The target is a transcriptional regulator of the AsnC family from the Terrabacteria group, and the sequence here may be only one domain of it. Proteins of this family control genes in bacteria and archaea, often in response to amino acids. Everything said below about structure or binding comes from computation; none of it has been tested at the bench.

Target sequence: MAVTAVVLLKLEPGKARQAIQRIGRVVGVREAHVITGPWDGICMAEARDLSALGSLVISKIQRVDGVEDTLTCLVV

The binder is an antibody Fv, a heavy and a light variable domain, each numbered sequentially along its own chain.

Starting design: VH: QVQLKESGPGILQPSQTLSLTCSFSGFDSSFWDSGVSWIRQPSGKGLEWLAHIYQFDNKAYNPSLKSRLKISKDTSNNQVFLKITSVDTADTATYYCVQKRMRYWGQGTSVTVSS VL: DIVLTQSPGSLAVSLGQRATISCRASESLVDNGQKYLHWYQQKPGQPPKLLIYRASRRASGIPDRFSGSGSRTDFTLTINPVEADDVATYYCQQDLKYPYTFGAGTKLEIK

Here is the predicted structure of the unmutated complex.
Amino acid sequence: MAVTAVVLLKLEPGKARQAIQRIGRVVGVREAHVITGPWDGICMAEARDLSALGSLVISKIQRVDGVEDTLTCLVV
Amino acid sequence: QVQLKESGPGILQPSQTLSLTCSFSGFDSSFWDSGVSWIRQPSGKGLEWLAHIYQFDNKAYNPSLKSRLKISKDTSNNQVFLKITSVDTADTATYYCVQKRMRYWGQGTSVTVSS
Amino acid sequence: DIVLTQSPGSLAVSLGQRATISCRASESLVDNGQKYLHWYQQKPGQPPKLLIYRASRRASGIPDRFSGSGSRTDFTLTINPVEADDVATYYCQQDLKYPYTFGAGTKLEIK
Repeated sequence: MAVTAVVLLKLEPGKARQAIQRIGRVVGVREAHVITGPWDGICMAEARDLSALGSLVISKIQRVDGVEDTLTCLVV
Repeated sequence: QVQLKESGPGILQPSQTLSLTCSFSGFDSSFWDSGVSWIRQPSGKGLEWLAHIYQFDNKAYNPSLKSRLKISKDTSNNQVFLKITSVDTADTATYYCVQKRMRYWGQGTSVTVSS
Repeated sequence: DIVLTQSPGSLAVSLGQRATISCRASESLVDNGQKYLHWYQQKPGQPPKLLIYRASRRASGIPDRFSGSGSRTDFTLTINPVEADDVATYYCQQDLKYPYTFGAGTKLEIK
């Protein structure tokens, strides 16, 4: 069964828009947005299982230029 | 304030299994997103990365020790574990657990494998 | 494995002068415009402390006399001016590829 997560993002000043655009193009990311508040961005990630979700976060989302930190929240 | 604390046996003999525990406190909900690594340092020597575990059980091991290493976690108790099987004197070192791209380091636990 | 070669192995610098430490990687540490090279300071009996991440960014609480530069395979840590509190061993580290690896370290002394 597929798994879904909300990923909150800390983004480097001056790179937030570009980082969100790149995150939105990552396979497995449904949508990505710049937001207000204590976090700078948000995206929705979907994967086939938890292992694939972990790989998506570590190897793809966290590797986008301008991403400084993440918080991954599973949708239950 | 984030705190990591290692614990281990202090002294053990060759061929035994080294069991290490990393306990965490004072961290926010993003703690597990960077995962936890184990790093060791023999006295007066450099640093060697051993293993990493991410919150969804993604794991990586240093291939030079991979057959002897097992990393695991207990997220409900905020602990990460490392086992090293078949130890010898070369495994004598200070062992550290680290977090958030190696920003947060424990104080280290000294392990001596006596011949 | 990515090998990190630090030079020099040790250096002695007068207070108030510049110290320069080099780290050379066996392959490029740049991926998607990010540089996966980090610098640590370690004093005896203490764990390493992060100084510089992603080649050039100072960690929280690190004074601006510490700076990092470089790209691809060649990276430099600069301490200017050197103060007595800077006596330590300095390590570079990469997290581009597993296994993560460290340089052998550079000891800084005050002469």

The site combines a helical face (Leu50, Leu53, Gly54, Val57, Ile58), a strand (Glu68 to Thr72) and the loop between them (Val64 to Val67), with Arg63 at the helix end and Glu12 nearby. In the starting model, heavy Tyr54 and Phe56 cover the greasy helix, heavy Asp33 bonds to the strand, and the light chain lies over Arg63, the loop and Glu12. This design is the first current lead.

## Heavy D33N

The mutation D33N, in CDR-H1, is predicted to impair binding clearly, so the starting design remains the current lead. Asp33 hydrogen-bonds through its side chain to target Thr70 and Thr72, and through its backbone to Gln62. Asn33 still bonds to Thr72 and to the backbone of Thr70, but the Gln62 bond is gone. Asn is nearly the same size as Asp, so the lost negative charge is a likely reason.

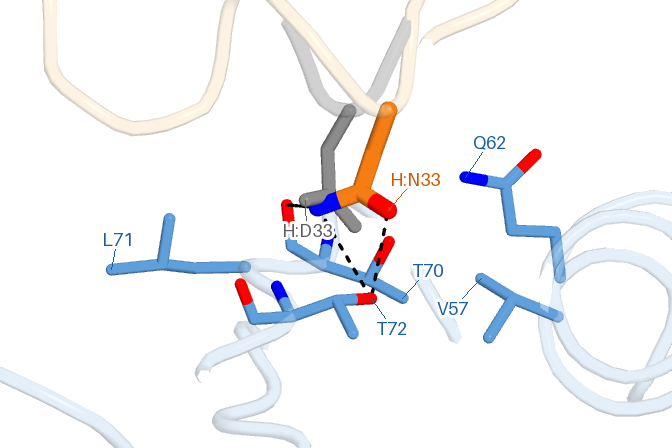
Close-up of heavy D33N with target Val57, Gln62, Thr70, Leu71 and Thr72; the old side chain is gray, the new one orange and the target blue. Throughout, dashed lines are the polar contacts of just the one model drawn; the text follows the consensus of the predictions, so the two can differ.

## Light L96F

With the mutation L96F, in CDR-L3, predicted affinity is essentially unchanged, and the current lead stays. Leu96 meets the target through a backbone hydrogen bond to Arg63, and Phe96 keeps that bond. Because the contact does not use the side chain, swapping one greasy group for another probably matters little.

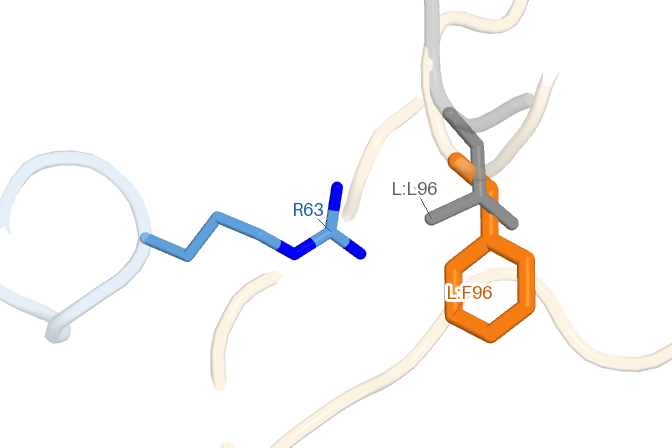
Close-up of light L96F with target Arg63.

## Heavy D33S + Y54T

This mutant joins D33S in CDR-H1 to Y54T in CDR-H2, and its predicted binding is far weaker than that of the current lead, which is retained. Asp33 bonds to the threonines of the strand, while Tyr54 lies against target Gly54, Val57 and Ile58. The mutant's placement on the target is too uncertain for its new contacts to be read. Both replacements are smaller, and Thr54 lacks the aromatic ring, but the pair alone cannot divide the blame.

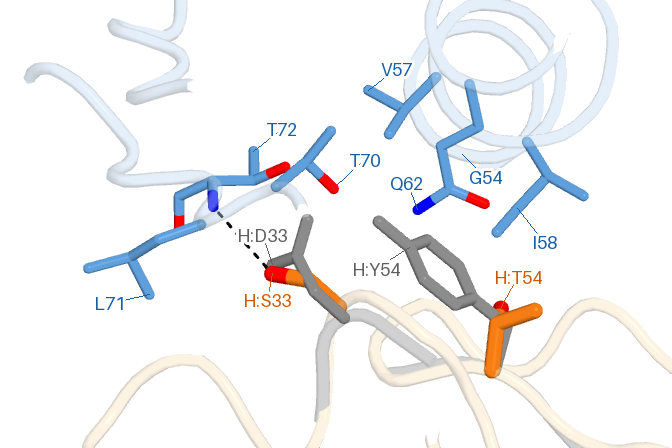
Close-up of heavy D33S + Y54T with target Gly54, Val57, Ile58, Gln62, Thr70, Leu71 and Thr72.

## Heavy D33S

Tried by itself on the same lead, D33S is disfavored by the calculation, plainly but less severely than the pair; the lead does not change. Ser33 keeps one side-chain hydrogen bond, to the backbone of target Thr72, and loses the other bonds and the packing on the strand. Ser is short and uncharged, which probably leaves it a poor stand-in for Asp. The milder loss suggests that Y54T added to the damage in the double mutant.

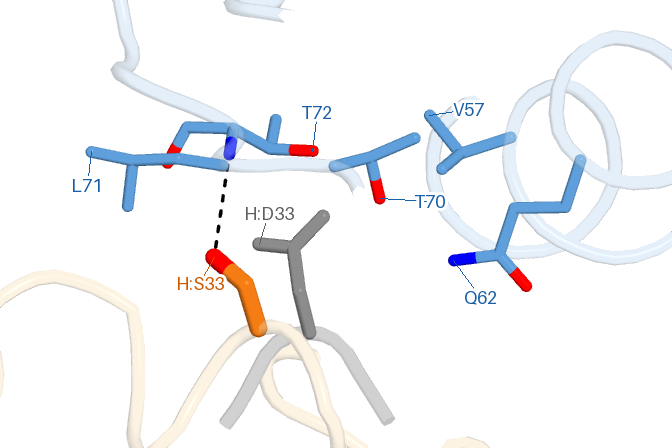
Close-up of heavy D33S with target Val57, Gln62, Thr70, Leu71 and Thr72.

## Heavy K100N + R101I

Two neighbors in CDR-H3 change together here, K100N and R101I, and predicted affinity decreases clearly. The current lead is still the starting design. Lys100 forms a salt bridge with target Asp69, and the side chain of Arg101 hydrogen-bonds to the backbone of Glu68. Asn100 and Ile101 hold no lasting contact with the target. Removing two positive charges beside an acidic stretch is a reasonable explanation, though the two mutations are not separated.

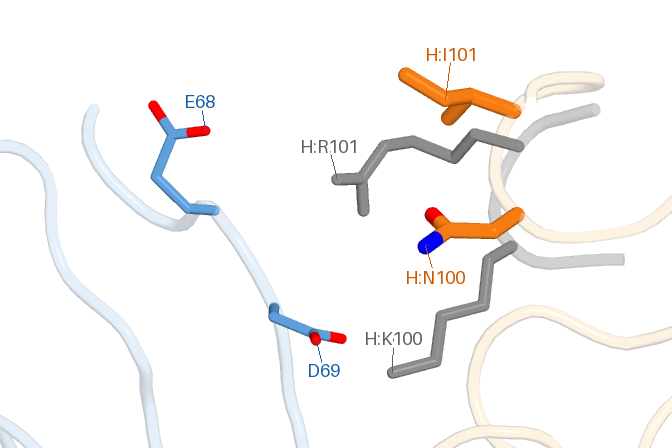
Close-up of heavy K100N + R101I with target Glu68 and Asp69.

## Light Q34R

The mutation Q34R, in CDR-L1, is favored by the calculation, and this mutant becomes the current lead. Gln34 merely rests against target Asp65. The side chain of Arg34 instead hydrogen-bonds to the backbones of Gln62, Val64 and Val67, and light Arg54 gains a salt bridge with Glu68. Arg is longer than Gln and richer in hydrogen-bonding groups, which probably helps it engage this loop.

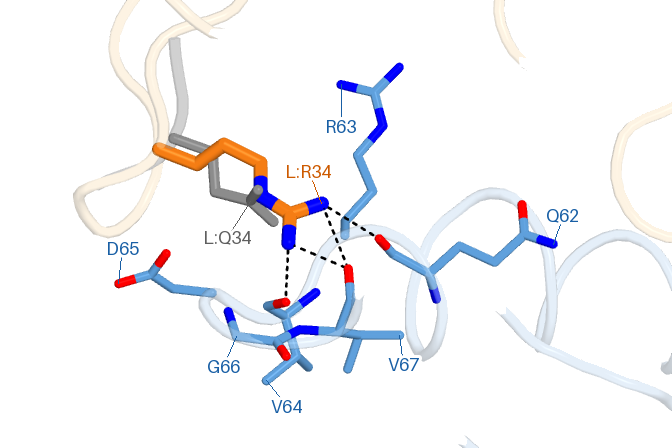
Close-up of light Q34R with target Gln62, Arg63, Val64, Asp65, Gly66 and Val67.

## Heavy S29L + Q55L + R103K, light L96D

Built on the Arg34 lead, this mutant carries S29L in CDR-H1, Q55L in CDR-H2, R103K in CDR-H3 and light L96D in CDR-L3. Predicted binding is stronger, and all four mutations are carried forward. Gln55 has only a marginal contact with target Thr72, whereas Leu55 packs on Gly54, Val57, Ile58 and Thr72. Light Asp96 forms a salt bridge with Arg63 where Leu96 had a backbone bond. Leu29 rests on Leu71, as Ser29 did, and residue 103 has no steady target contact before or after. Greasy Leu55 and negative Asp96 both suit their surroundings, but the gain belongs to the group.

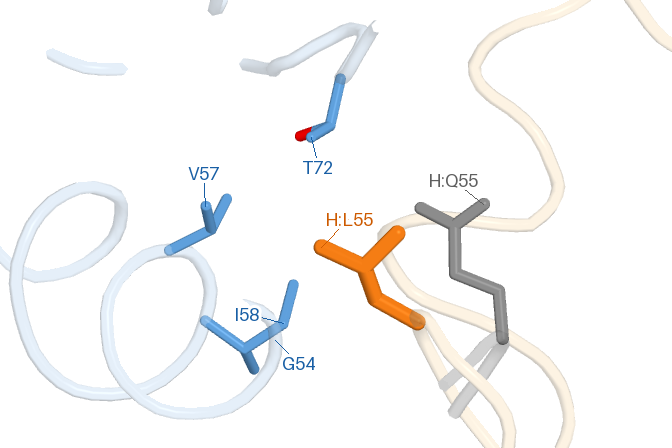
Close-up of heavy Q55L with target Gly54, Val57, Ile58 and Thr72.

## Heavy Y54D

The single mutation Y54D, in CDR-H2, is predicted to impair binding severely, and the current lead holds. Tyr54 packs on target Ile58; Asp54 hardly reaches it. Neighboring heavy Leu55 also loses its packing on Gly54 and Val57. A small, charged side chain is a likely mismatch for a greasy surface that an aromatic ring had covered.

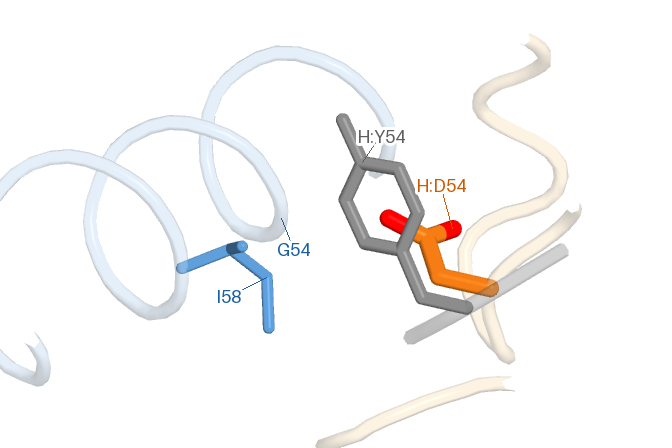
Close-up of heavy Y54D with target Gly54 and Ile58.

## Heavy D33S + Y54S

The double mutant D33S + Y54S comes out far weaker in predicted binding, leaving the current lead in place. It removes the acid facing target Thr70 and Thr72 together with the ring over Ile58. As with the earlier pair at these positions, the model gives no reliable placement, so the replacement contacts are unknown. Loss of both charge and aromatic bulk is a plausible cause, with the shares unresolved.

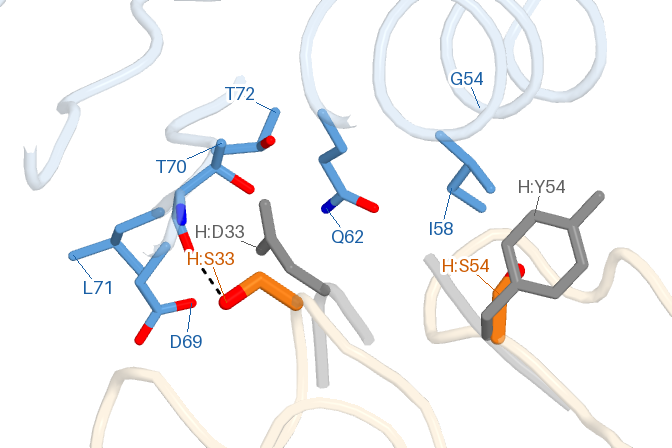
Close-up of heavy D33S + Y54S with target Gly54, Ile58, Gln62, Asp69, Thr70, Leu71 and Thr72.

## Heavy L29Y + Y54D + F56L, light R54Y

This mutant combines L29Y in CDR-H1, Y54D and F56L in CDR-H2, and light R54Y in CDR-L2. Predicted affinity decreases greatly, and the current lead remains. Tyr29 still packs on target Leu71. Asp54 again has little hold on Ile58, and Leu56 touches Leu50 and Gly54 but no longer Leu53, Thr72 or Leu74. On the light chain, Tyr54 gives up Arg54's salt bridge with Glu68. Since Y54D alone is already severely disfavored, it probably accounts for much of the loss; the other three cannot be judged here.

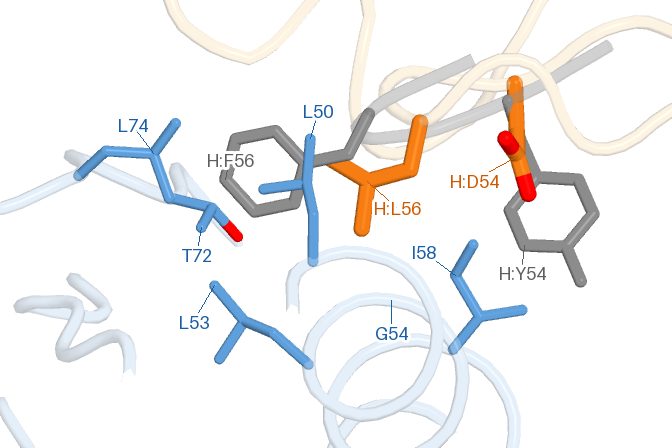
Close-up of heavy Y54D + F56L with target Leu50, Leu53, Gly54, Ile58, Thr72 and Leu74.

## Heavy L29F + L55I + F56N, light D95W

Four mutations come together: L29F in CDR-H1, L55I and F56N in CDR-H2, and light D95W in CDR-L3. The calculation strongly disfavors the mutant, so the current lead is unchanged. Before the change, Leu55 and Phe56 cover much of the greasy helix, Leu29 rests on Leu71, and light Asp95 only grazes Arg63. No dependable placement emerges afterward. Polar Asn56 in place of an aromatic ring is one likely contributor, but nothing isolates it.

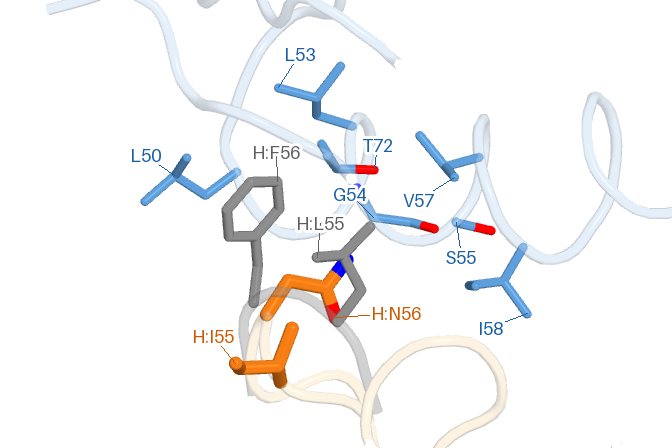
Close-up of heavy L55I + F56N, laid onto the earlier design's pose, with target Leu50, Leu53, Gly54, Ser55, Val57, Ile58 and Thr72.

## Heavy L55F + F56G

With L55F and F56G side by side in CDR-H2, predicted binding is clearly weaker, and the current lead stands. Phe55 packs on target Leu53, Gly54, Val57 and Thr72, giving up Ile58. Gly56 has only faint contact with Leu50 and Ser51, where Phe56 had covered Leu50, Leu53, Gly54, Thr72 and Leu74. Glycine has no side chain to fill that space, and Phe55 apparently does not make up for it.

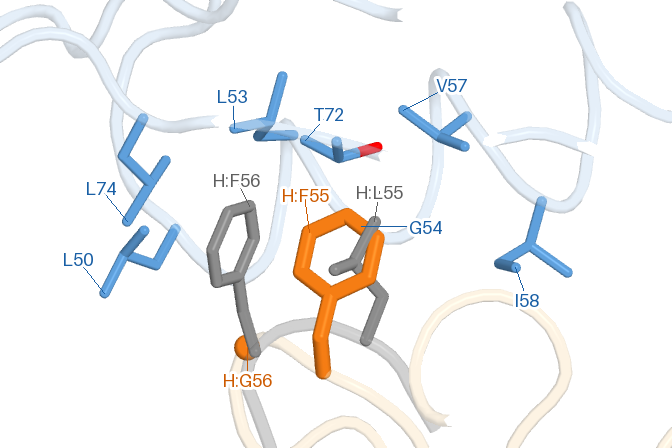
Close-up of heavy L55F + F56G with target Leu50, Leu53, Gly54, Val57, Ile58, Thr72 and Leu74.

## Heavy S34V + F56L

S34V in CDR-H1 and F56L in CDR-H2 together are predicted to impair binding severely; the current lead is kept. Ser34 has only slight contact with target Ile58, Gln62 and Asp69, and Val34 has none that lasts. Leu56 keeps only Gly54 from Phe56's broad contact. Heavy Ser30 also loses its hydrogen bond to Asp69. Leu56 is smaller than Phe and not aromatic, which may explain part of the drop, but the contacts do not settle how much Val34 contributes.

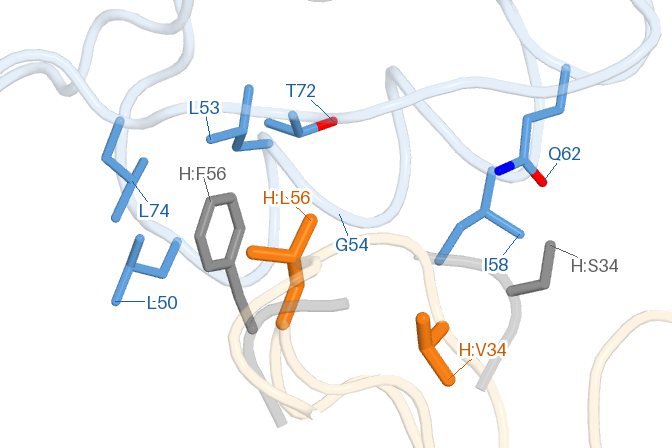
Close-up of heavy S34V + F56L with target Leu50, Leu53, Gly54, Ile58, Gln62, Thr72 and Leu74.

## Heavy N58I, light Y100W

This mutant pairs N58I in CDR-H2 with light Y100W in CDR-L3. Predicted affinity increases, and it becomes the current lead. Heavy Asn58 hydrogen-bonds to target Ser51; heavy Ile58 gives that up and packs on the target's Gly54 and Ile58. Light residue 100 has no steady target contact in either form. Greasy Ile58 suits the greasy helix, a likely reason for the gain, although Y100W cannot be excluded.

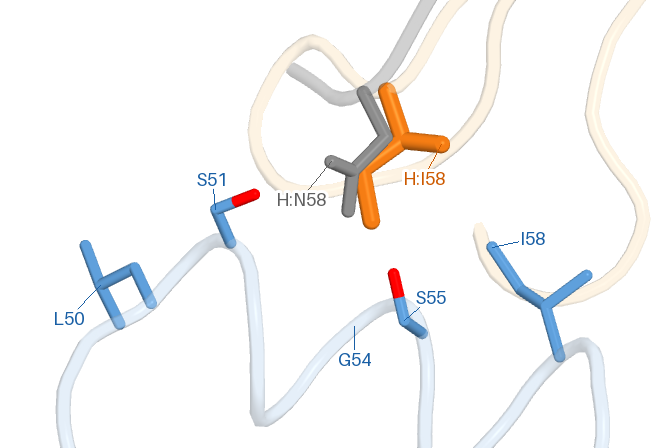
Close-up of heavy N58I with target Leu50, Ser51, Gly54, Ser55 and Ile58.

## Light Y36V

The mutation Y36V, in CDR-L1, is disfavored by the calculation by a clear margin, and the current lead is not replaced. Tyr36 packs on target Arg63, while Val36 makes no steady contact. Light Arg34 also loses its bond to the backbone of Val67, although light Arg54 gains one there. The smaller, non-aromatic Val probably cannot replace the ring against Arg63.

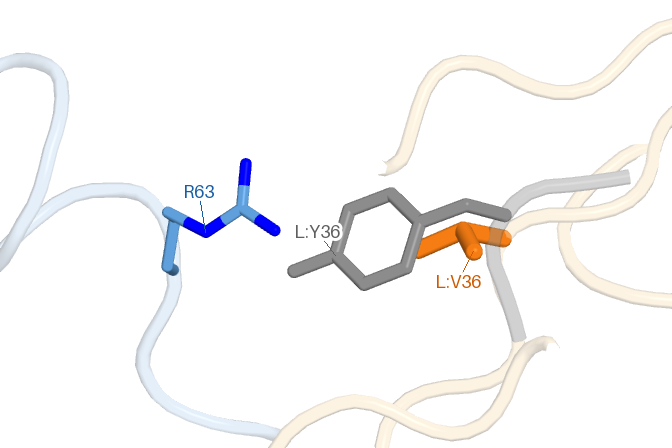
Close-up of light Y36V with target Arg63.

## The final design

The overall best is the N58I + Y100W mutant. Relative to the start it carries heavy S29L, Q55L, N58I and R103K, and light Q34R, L96D and Y100W. Its predicted binding is far stronger than the starting design's, and its modelled interface is confident.

Final design: VH: QVQLKESGPGILQPSQTLSLTCSFSGFDLSFWDSGVSWIRQPSGKGLEWLAHIYLFDIKAYNPSLKSRLKISKDTSNNQVFLKITSVDTADTATYYCVQKRMKYWGQGTSVTVSS VL: DIVLTQSPGSLAVSLGQRATISCRASESLVDNGRKYLHWYQQKPGQPPKLLIYRASRRASGIPDRFSGSGSRTDFTLTINPVEADDVATYYCQQDDKYPWTFGAGTKLEIK

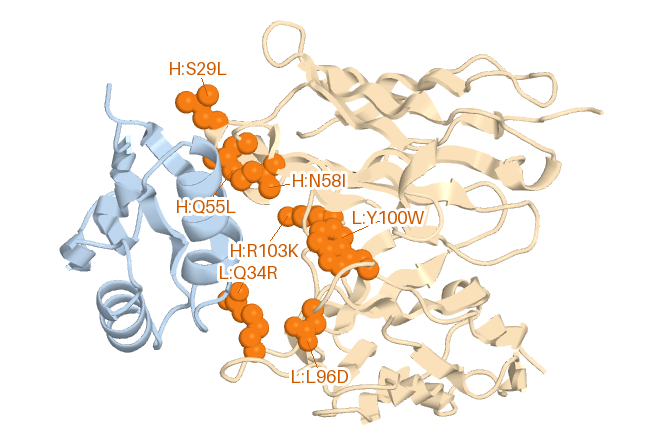
The whole final complex, with the target pale blue, the binder pale orange and the side chains that differ from the start shown as orange spheres.

## What this target wants from a binder

On the heavy chain, the predictions favor an acid at position 33 facing target Thr70 and Thr72: both Asn and Ser weaken binding when tried alone. They favor an aromatic Tyr at 54 over the helix; Asp is severely disfavored alone, and Thr and Ser fail in company with D33S. Phe at 56 looks valuable, since Leu, Asn and Gly all appear in weaker mutants, though never by themselves. Greasy side chains at 55 and 58 fit the same helical face, but their support comes from grouped mutations. Basic residues at 100 and 101 suit the acidic stretch at Glu68 and Asp69, again judged only as a pair.

On the light chain, Arg34 is the best-isolated gain, reaching the loop backbone, and Tyr36 is worth keeping against Arg63. At 96, Leu and Phe are equivalent, while Asp can pair with Arg63 and arrives in a favored group. Arg54 and Arg57 face Glu68 and Glu12, a sensible charge match that no single mutation tests.

What the predictions advise against is a small or charged residue at heavy 54, a neutral one at heavy 33, and shrinking heavy Phe56.